User: Which surface of the target does this nanobody cover? The target is a DUF5678 domain-containing protein from a Clostridia bacterium, possibly just one domain of it.

Target: MAWVTTEFEGGGKVMAVELTAVQKARKVQFANRRWFDDHLDELIAKYPGQVIAVHGDNVVAISSSNALRPEVQYREVVEQVQGKYDLDEVMITMVNREPVWNVWFPKKAE

Starting nanobody: EVQLVESGGGLVQAGGSLRLSCAASGSISNIVIMGWYRQAPGKQRVVVASILSDGSTSYSNSVKGRFTISRDNAKNTVYLQMNSLKPEDTAVYYCWLLRMYGGLYWGQGTQVTVSS

The two are predicted to dock like this:
């Protein structure tokens, strides 16, 4: 059952929200992440330190080189997938086992 | 846990200008790219512009020369200056960001309507 019924404003009208755009995207992303995690050893061997996009149990985009700065690699992959997928349907991630500490701290406003 | 707050949309005559803003807050470490999507009625969302954390930019061909993306790193805010607006620019504009390992986030969108 993919439907959620909620009460919205407007005097108690019940609208079945088509869960379905947000919840479908979340299900797709969960499946993408699970596939990535299940195949991580293979992916590290094939694409060490590169950025990939995962959709439908496949790698559907890959950055051109792990020698590029991460931001550039991510932009390359976004450019490869736009127009073919909504970005919320693909998992875009760097391929490694541990988080890379890329610290971007906002400066204090005062 | 990431919040994106968009503003600046509205109704404008063709040839006019608007400036969109999007402030990011919450768990915003490791942002690699921020940008703007737009979605016209009945169409897919398309990337309009993006900006990397080092300030370098990319634009769709349909907006090059008319739109300028910029960011204020101290405020984690991205802007879209839209000049020489055309009716085909009418869309909901979404701010988005991508974290290195955490995935994509976007806001609720802001309507831009360009009348002829």
């Amino acid at each position: 059952m993919a439907w959620v019924t909620t009460e919205f404003e407007g005097g108690g009208k019940v609208m079945a929200v088509e869960l379905t755009a947000v919840q479908k995207a979340r299900k797709v992303q969960f499946a993408n992440r699970r596939w990535f995690d299940d195949h991580l050893d293979e992916l590290i061997a094939k694409y060490p330190g590169q950025v990939i996009a995962v959709h439908g149990d496949n790698v559907v985009a890959i950055s051109s080189s792990n020698a590029l700065r991460p931001e550039v690699q991510y932009r390359e992959v976004v450019e490869q997938v736009q127009g073919k997928y909504d970005l919320d349907e693909v998992m875009i991630t760097m391929v490694n086992r541990e988080p890379v500490w890329n610290v971007w701290f906002p400066k204090k406003a005062e | 846990e990431v919040q994106l707050v968009e503003s600046g949309g509205g109704l404008v005559q063709a040839g006019g200008s608007l400036r969109l803003s999007c402030a990011a807050s919450g768990s915003i470490s490791n942002i690699v790219i921020m940008g703007w999507y737009r979605q016209a009625p009945g169409k897919q969302r398309v990337v309009v512009a993006s900006i990397l954390s080092d300030g370098s930019t990319s634009y769709s061909n349909s907006v090059k020369g008319r739109f300028t993306i910029s960011r204020d790193n101290a405020k984690n805010t991205v802007y879209l200056q839209m000049n020489s607006l055309k009716p085909e620019d009418t869309a909901v504009y979404y701010c988005w960001l991508l974290r290195m390992y955490g995935g994509l986030y976007w806001g609720q969108g802001t309507q831009v309507t360009v009348s002829s």

Expert: It covers the target helix bearing E71, Y74 and R75, a helical patch at L87 and D88, the strand from I92 to M94, and nearby loops. The binder uses all three CDRs and part of its framework. Numbering is sequential along each chain, not by an antibody scheme. Every structure and change in binding described here is a prediction, not a measurement.

User: What do I33V, L98D and R99F do together in the binder?

Expert: This mutant is predicted to be very damaging, with no reliable binding pose. In the starting design, I33 in CDR1 rests on target R75, while in CDR3, L98 meets target I92 and R99 grazes target Y74. A charge beside greasy I92 is plausibly costly, but no substitution can be blamed individually.

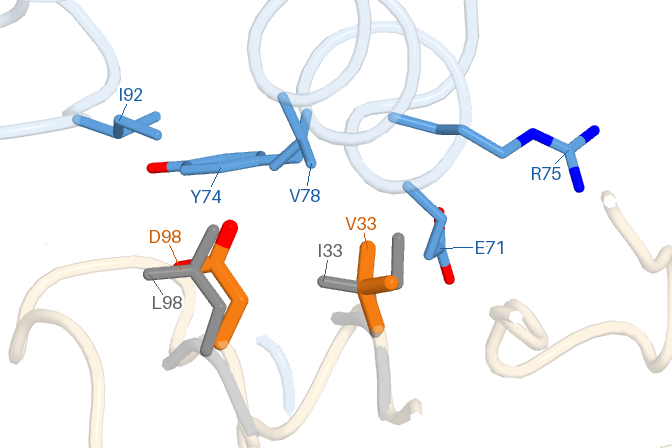
Binder L98D and I33V overlaid on the earlier pose near target Y74, R75 and I92, with old side chains gray, new ones orange and target residues blue. The close-ups each come from a single predicted structure, whose polar contacts are dashed; the text counts only contacts that most of the models share.

User: And S56Y with W96F?

Expert: The modelled interface deteriorates sharply, and the binder finds no settled position. S56 in CDR2 only brushes target R75, and W96 in CDR3 lies against target L87. Tyrosine may crowd the former, or the smaller phenylalanine may cover the latter poorly.

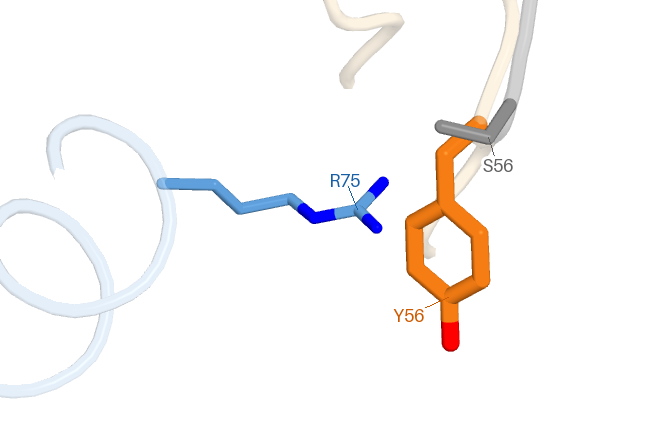
Binder S56Y overlaid on the earlier pose beside target R75.

User: How about S50L and L98A?

Expert: The pair is predicted to be severely damaging, leaving the pose uncertain. Leucine adds bulk in CDR2 where S50 hardly reaches target R75, and alanine removes most of the side chain that meets target I92. Either could spoil the fit.

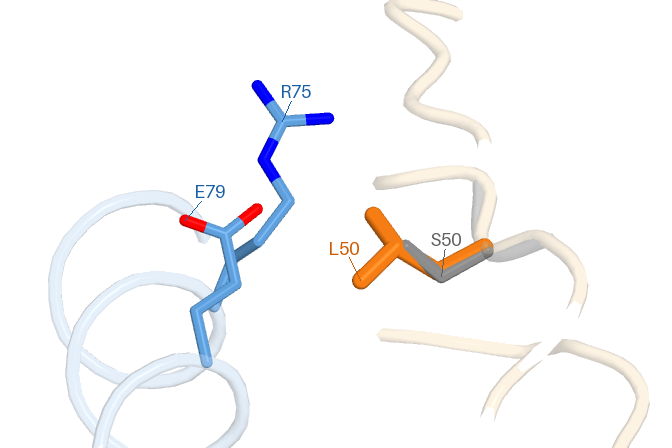
Binder S50L overlaid on the earlier pose near target R75 and E79.

User: What does L104I do alone?

Expert: It is predicted to be damaging, though less drastically, and gives no dependable pose. L104 in CDR3 sits against target L87 and D88. Isoleucine is equally hydrophobic but branches nearer the backbone, which suggests that shape matters here. The starting design remains the current lead.

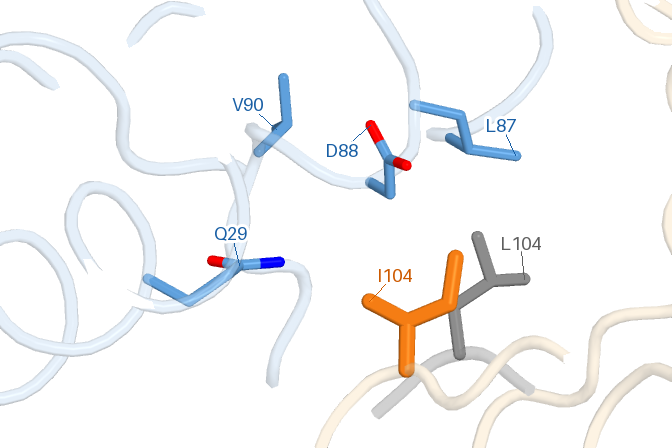
Binder L104I with target Q29, L87, D88 and V90.

User: And R99K?

Expert: The modelled interface improves, making this mutant the current lead. Lysine keeps the positive charge and, like arginine, only skims target Y74, so its own contacts do not explain the gain. The binder shifts, however, and its S56 now hydrogen-bonds to target R75, so the benefit may be indirect.

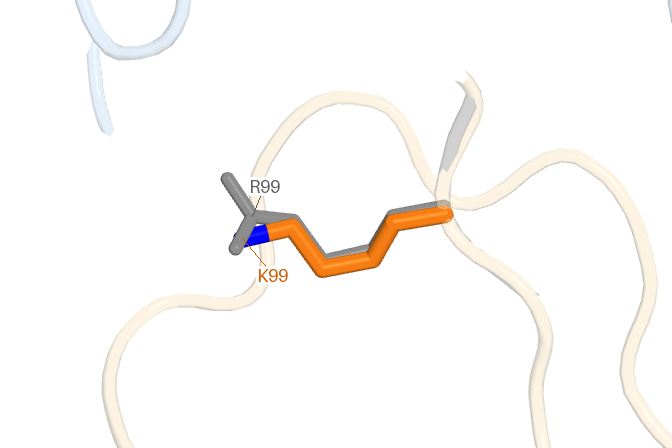
Binder R99K, with no target residue close enough to be drawn.

User: What follows from adding S53E and L104G?

Expert: These are predicted to be highly damaging, with no trustworthy pose. S53 in CDR2 hydrogen-bonds to target E71, so a glutamate there would face a like charge. Glycine also strips away the side chain covering target L87 and D88. Both are plausible causes.

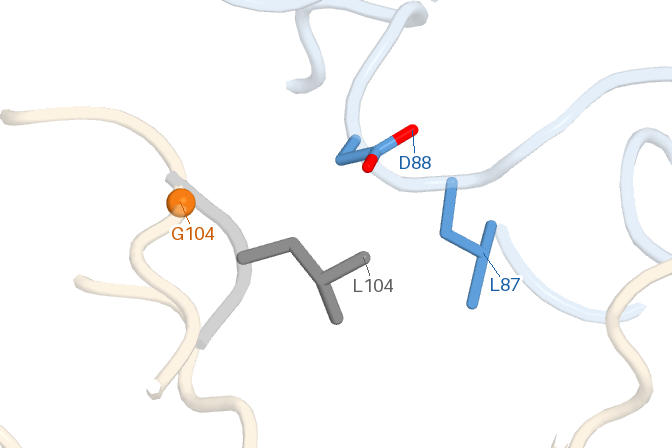
Binder L104G with target L87 and D88.

User: What about S53T with M100N?

Expert: The combination is predicted to be advantageous, and both substitutions join R99K in the current lead. T53 keeps the hydrogen bond to target E71 and also packs against it, plausibly through its extra methyl. In CDR3, M100 leans on target P70, whereas N100 hydrogen-bonds to and rests against target Y74. Binder Y101 gains a backbone hydrogen bond to Y74 while losing its bond to target N96. The credit cannot be divided between the substitutions.

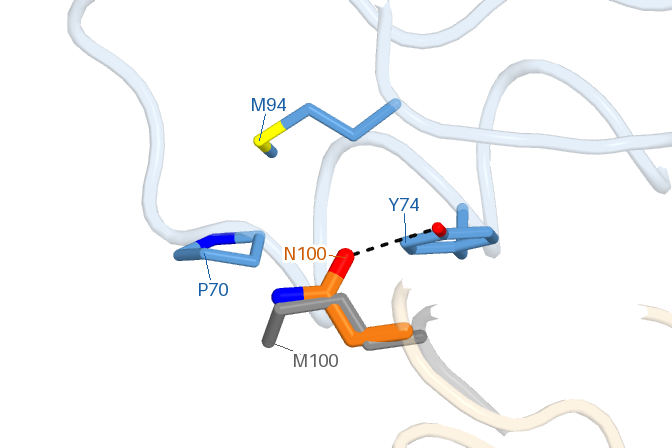
Binder M100N with target P70, Y74 and M94.

User: How do L52R and Y101W fare?

Expert: The modelled interface deteriorates greatly, and no clear pose emerges. L52 in CDR2 nestles among target E71, V72 and R75, where arginine would bring another positive charge close to R75. Y101 lies across target M94, N96, E98 and P99, a site that may not accommodate tryptophan's larger ring system.

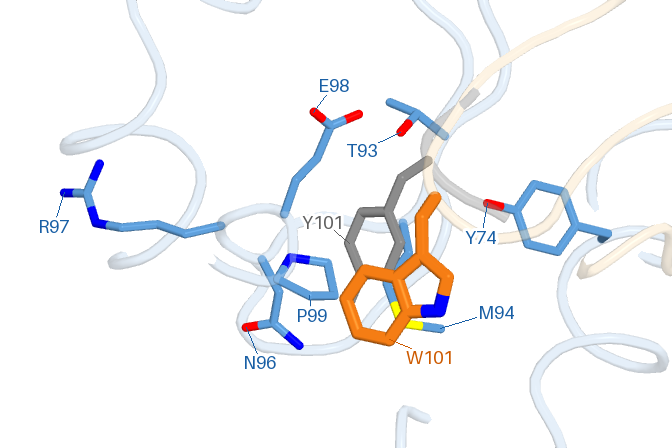
Binder Y101W overlaid on the earlier pose near target Y74, M94, N96, E98 and P99.

User: And T57S, S58T and L98I together?

Expert: With these the modelled interface improves, and all are carried into the current lead. In CDR2, position 57 still scarcely reaches target R75, while T58 keeps serine's packing on R75 but loses its hydrogen bond to target E79. Position 98 switches from target I92 to Y74, and binder T53 adds a backbone hydrogen bond to target E71. A closer fit along the helix may explain the gain, though no substitution is isolated.

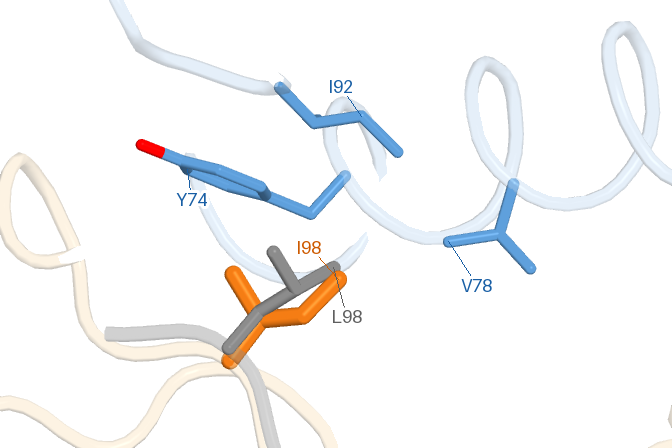
Binder L98I with target Y74, V78 and I92.

User: What happens with N30S and S50Y?

Expert: They are predicted to be strongly damaging. Position 30 in CDR1 has no lasting target contact either way. Y50 reaches much further than serine, lying on target R75 and V78 and hydrogen-bonding to E79. But the binder moves: its I33 trades target R75 for Y74, and its framework R45 leaves target D86. The ring may win its contacts by displacing others.

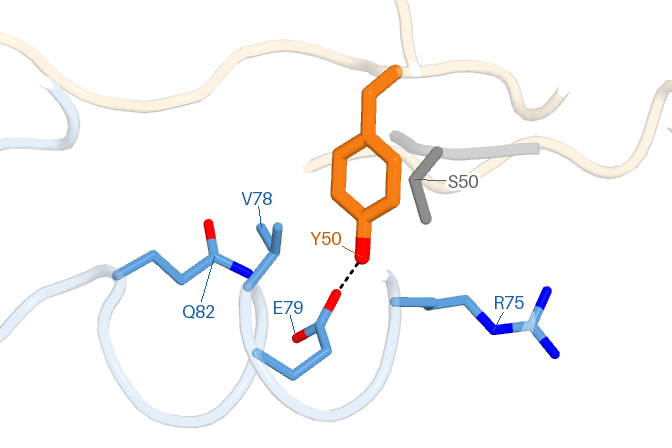
Binder S50Y with target R75, V78, E79 and Q82.

User: And N30W with S50W?

Expert: Here too the modelled interface deteriorates badly. W30 makes no stable target contact, while W50 presses on target R75, V78 and E79. The pose shifts and binder I33 again swaps R75 for Y74. Framework Y37 loses target L87, and binder T53 loses its backbone bond to target E71. Position 50 seems short of room, although it is never changed alone.

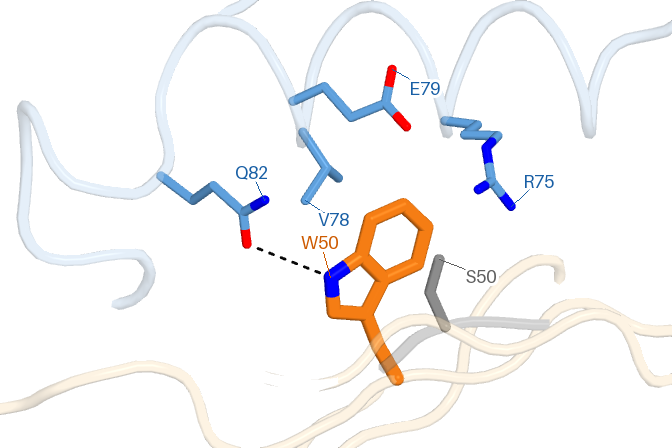
Binder S50W with target R75, V78, E79 and Q82.

User: What is the effect of Y101H and L104R?

Expert: A very damaging one is predicted. H101 keeps the contacts with target Y74 and M94 and hydrogen-bonds to N96, but no longer covers E98 and P99. R104 still touches target L87, hydrogen-bonds to its backbone and forms a salt bridge with D88. As the binder shifts, its Y37 and R45 leave target L87 and D86, respectively, for D88. The new polar contacts apparently fail to repay the lost packing.

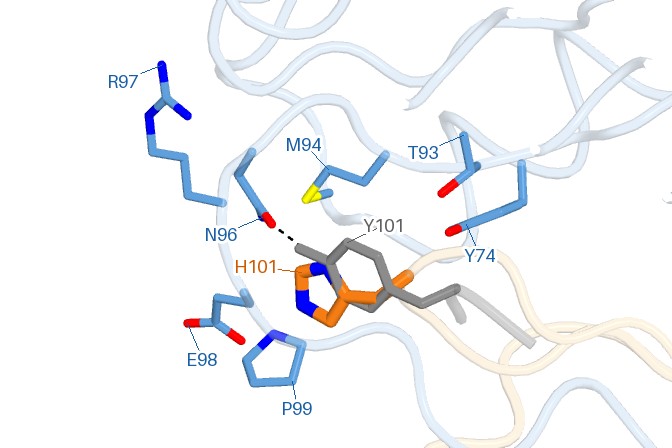
Binder Y101H near target Y74, M94, N96, E98 and P99.

User: How about D54N, I98A and N100R?

Expert: The modelled interface deteriorates steeply, leaving no credible pose. D54N removes the charge behind a CDR2 salt bridge to target R69. Alanine shortens the side chain resting on target Y74, and a long arginine replaces the asparagine hydrogen-bonded to that tyrosine. Any of these could contribute.

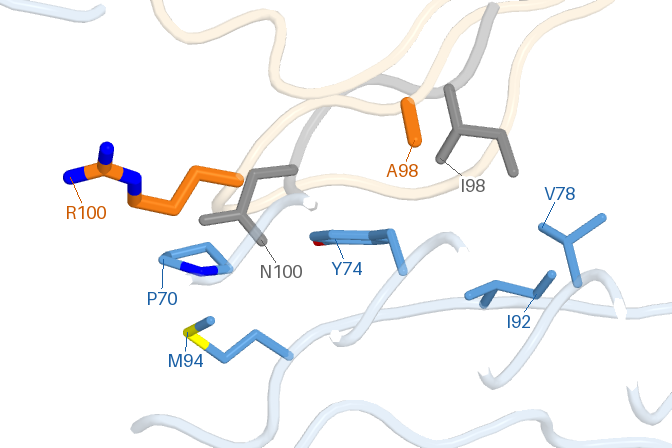
Binder N100R and I98A with target P70, Y74, V78, I92 and M94.

User: What does T58V do by itself?

Expert: It is predicted to be severely damaging, and the binder's placement becomes uncertain. T58 rests on target R75, and valine has nearly the same shape, with a methyl replacing the hydroxyl. Since serine and threonine both support a pose, the hydroxyl may matter, perhaps for solvation beside charged residues. The contacts alone do not explain so large an effect.

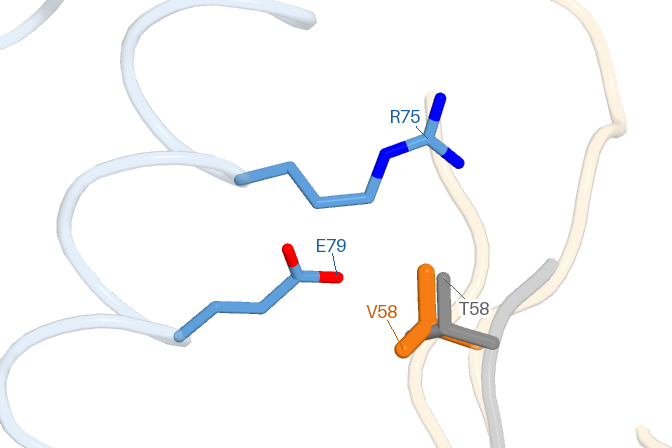
Binder T58V overlaid on the earlier pose near target R75 and E79.

User: And I28L with L104F?

Expert: This mutant is predicted to be advantageous and becomes the current lead. Position 28 in CDR1 has no persistent target contact before or after. F104 keeps leucine's partners, target L87 and D88, and binder Y101 gains a backbone hydrogen bond to target R33. A flat ring may cover this patch better, though I28L could contribute indirectly.

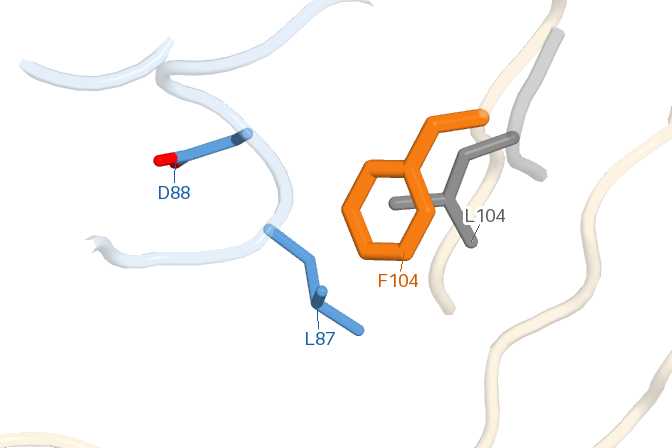
Binder L104F with target L87 and D88.

User: What about I33R and S56T?

Expert: The modelled interface deteriorates heavily, with no convincing pose. In the current lead, binder I33 packs against target R75 and S56 hydrogen-bonds to it. Arginine at binder position 33 could repel R75, while threonine's methyl could misalign the hydrogen bond.

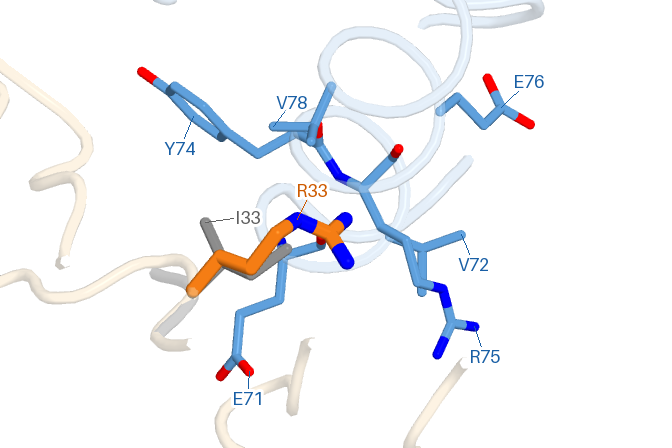
Binder I33R overlaid on the earlier pose near target E71, Y74, R75 and V78.

User: And S56W?

Expert: This substitution alone is predicted to be very damaging, leaving the pose unresolved. Tryptophan removes the hydroxyl that bonds to target R75 and adds considerable bulk. Together with the tyrosine and threonine mutants, which carry other changes, it suggests that serine's small size suits this spot.

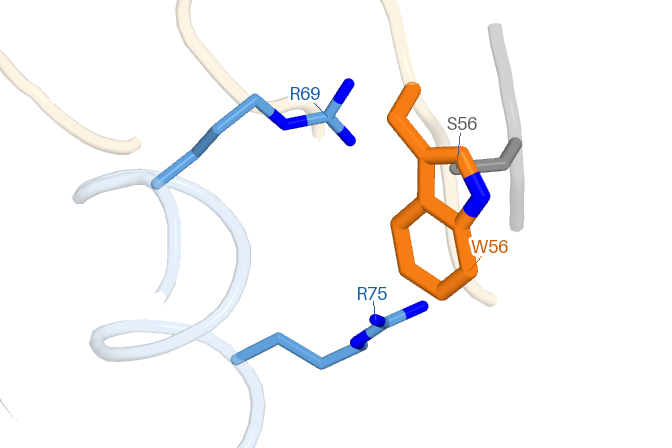
Binder S56W with target R69 and R75.

User: Which design comes out best overall?

Expert: The one carrying I28L, S53T, T57S, S58T, L98I, R99K, M100N and L104F. Its modelled interface is confidently placed and improves greatly on the start.

Final nanobody: EVQLVESGGGLVQAGGSLRLSCAASGSLSNIVIMGWYRQAPGKQRVVVASILTDGSSTYSNSVKGRFTISRDNAKNTVYLQMNSLKPEDTAVYYCWLIKNYGGFYWGQGTQVTVSS

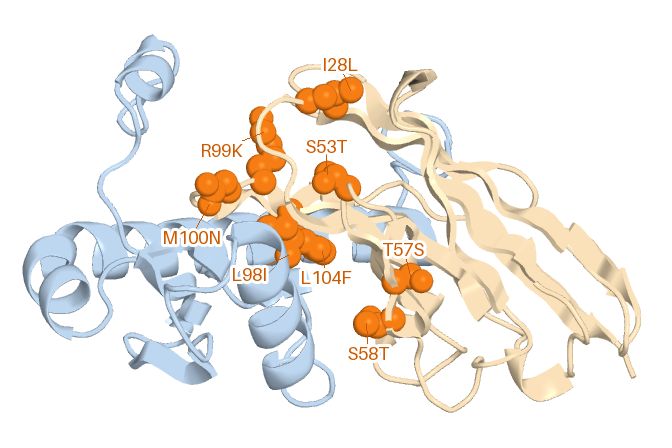
The whole final complex, with the target pale blue, the binder pale orange and side chains that differ from the start as orange spheres.

User: So what does this target want from a binder?

Expert: Along the target's E71 to R75 helix, the predictions favor hydrophobic side chains at binder positions 32, 33, 52 and 98, alongside compact polar ones: T53 for target E71, S56 for R75 and N100 for Y74. Binder D54 supplies a negative charge for target R69. Threonine at 58 and lysine at 99 are also favored, though neither has a steady target contact in the final model.

Around target L87 and D88, they favor aromatic cover from binder Y37, W96, F104 and W106, with R45 pairing with target D86 and D88. Binder Y101 spans the target surface from M94 to P99, and the backbone of neighboring G102 bonds to target T93.

They disfavor tryptophan at binder position 56, valine at 58 and isoleucine at 104. Less certainly, since these changes come with others, they argue against bulk at 50, alanine or aspartate at 98, replacing Y101, glycine or arginine at 104, and like charges facing target E71 or R75. Extra contacts at one position appear to be a poor trade when they unseat the rest of the interface.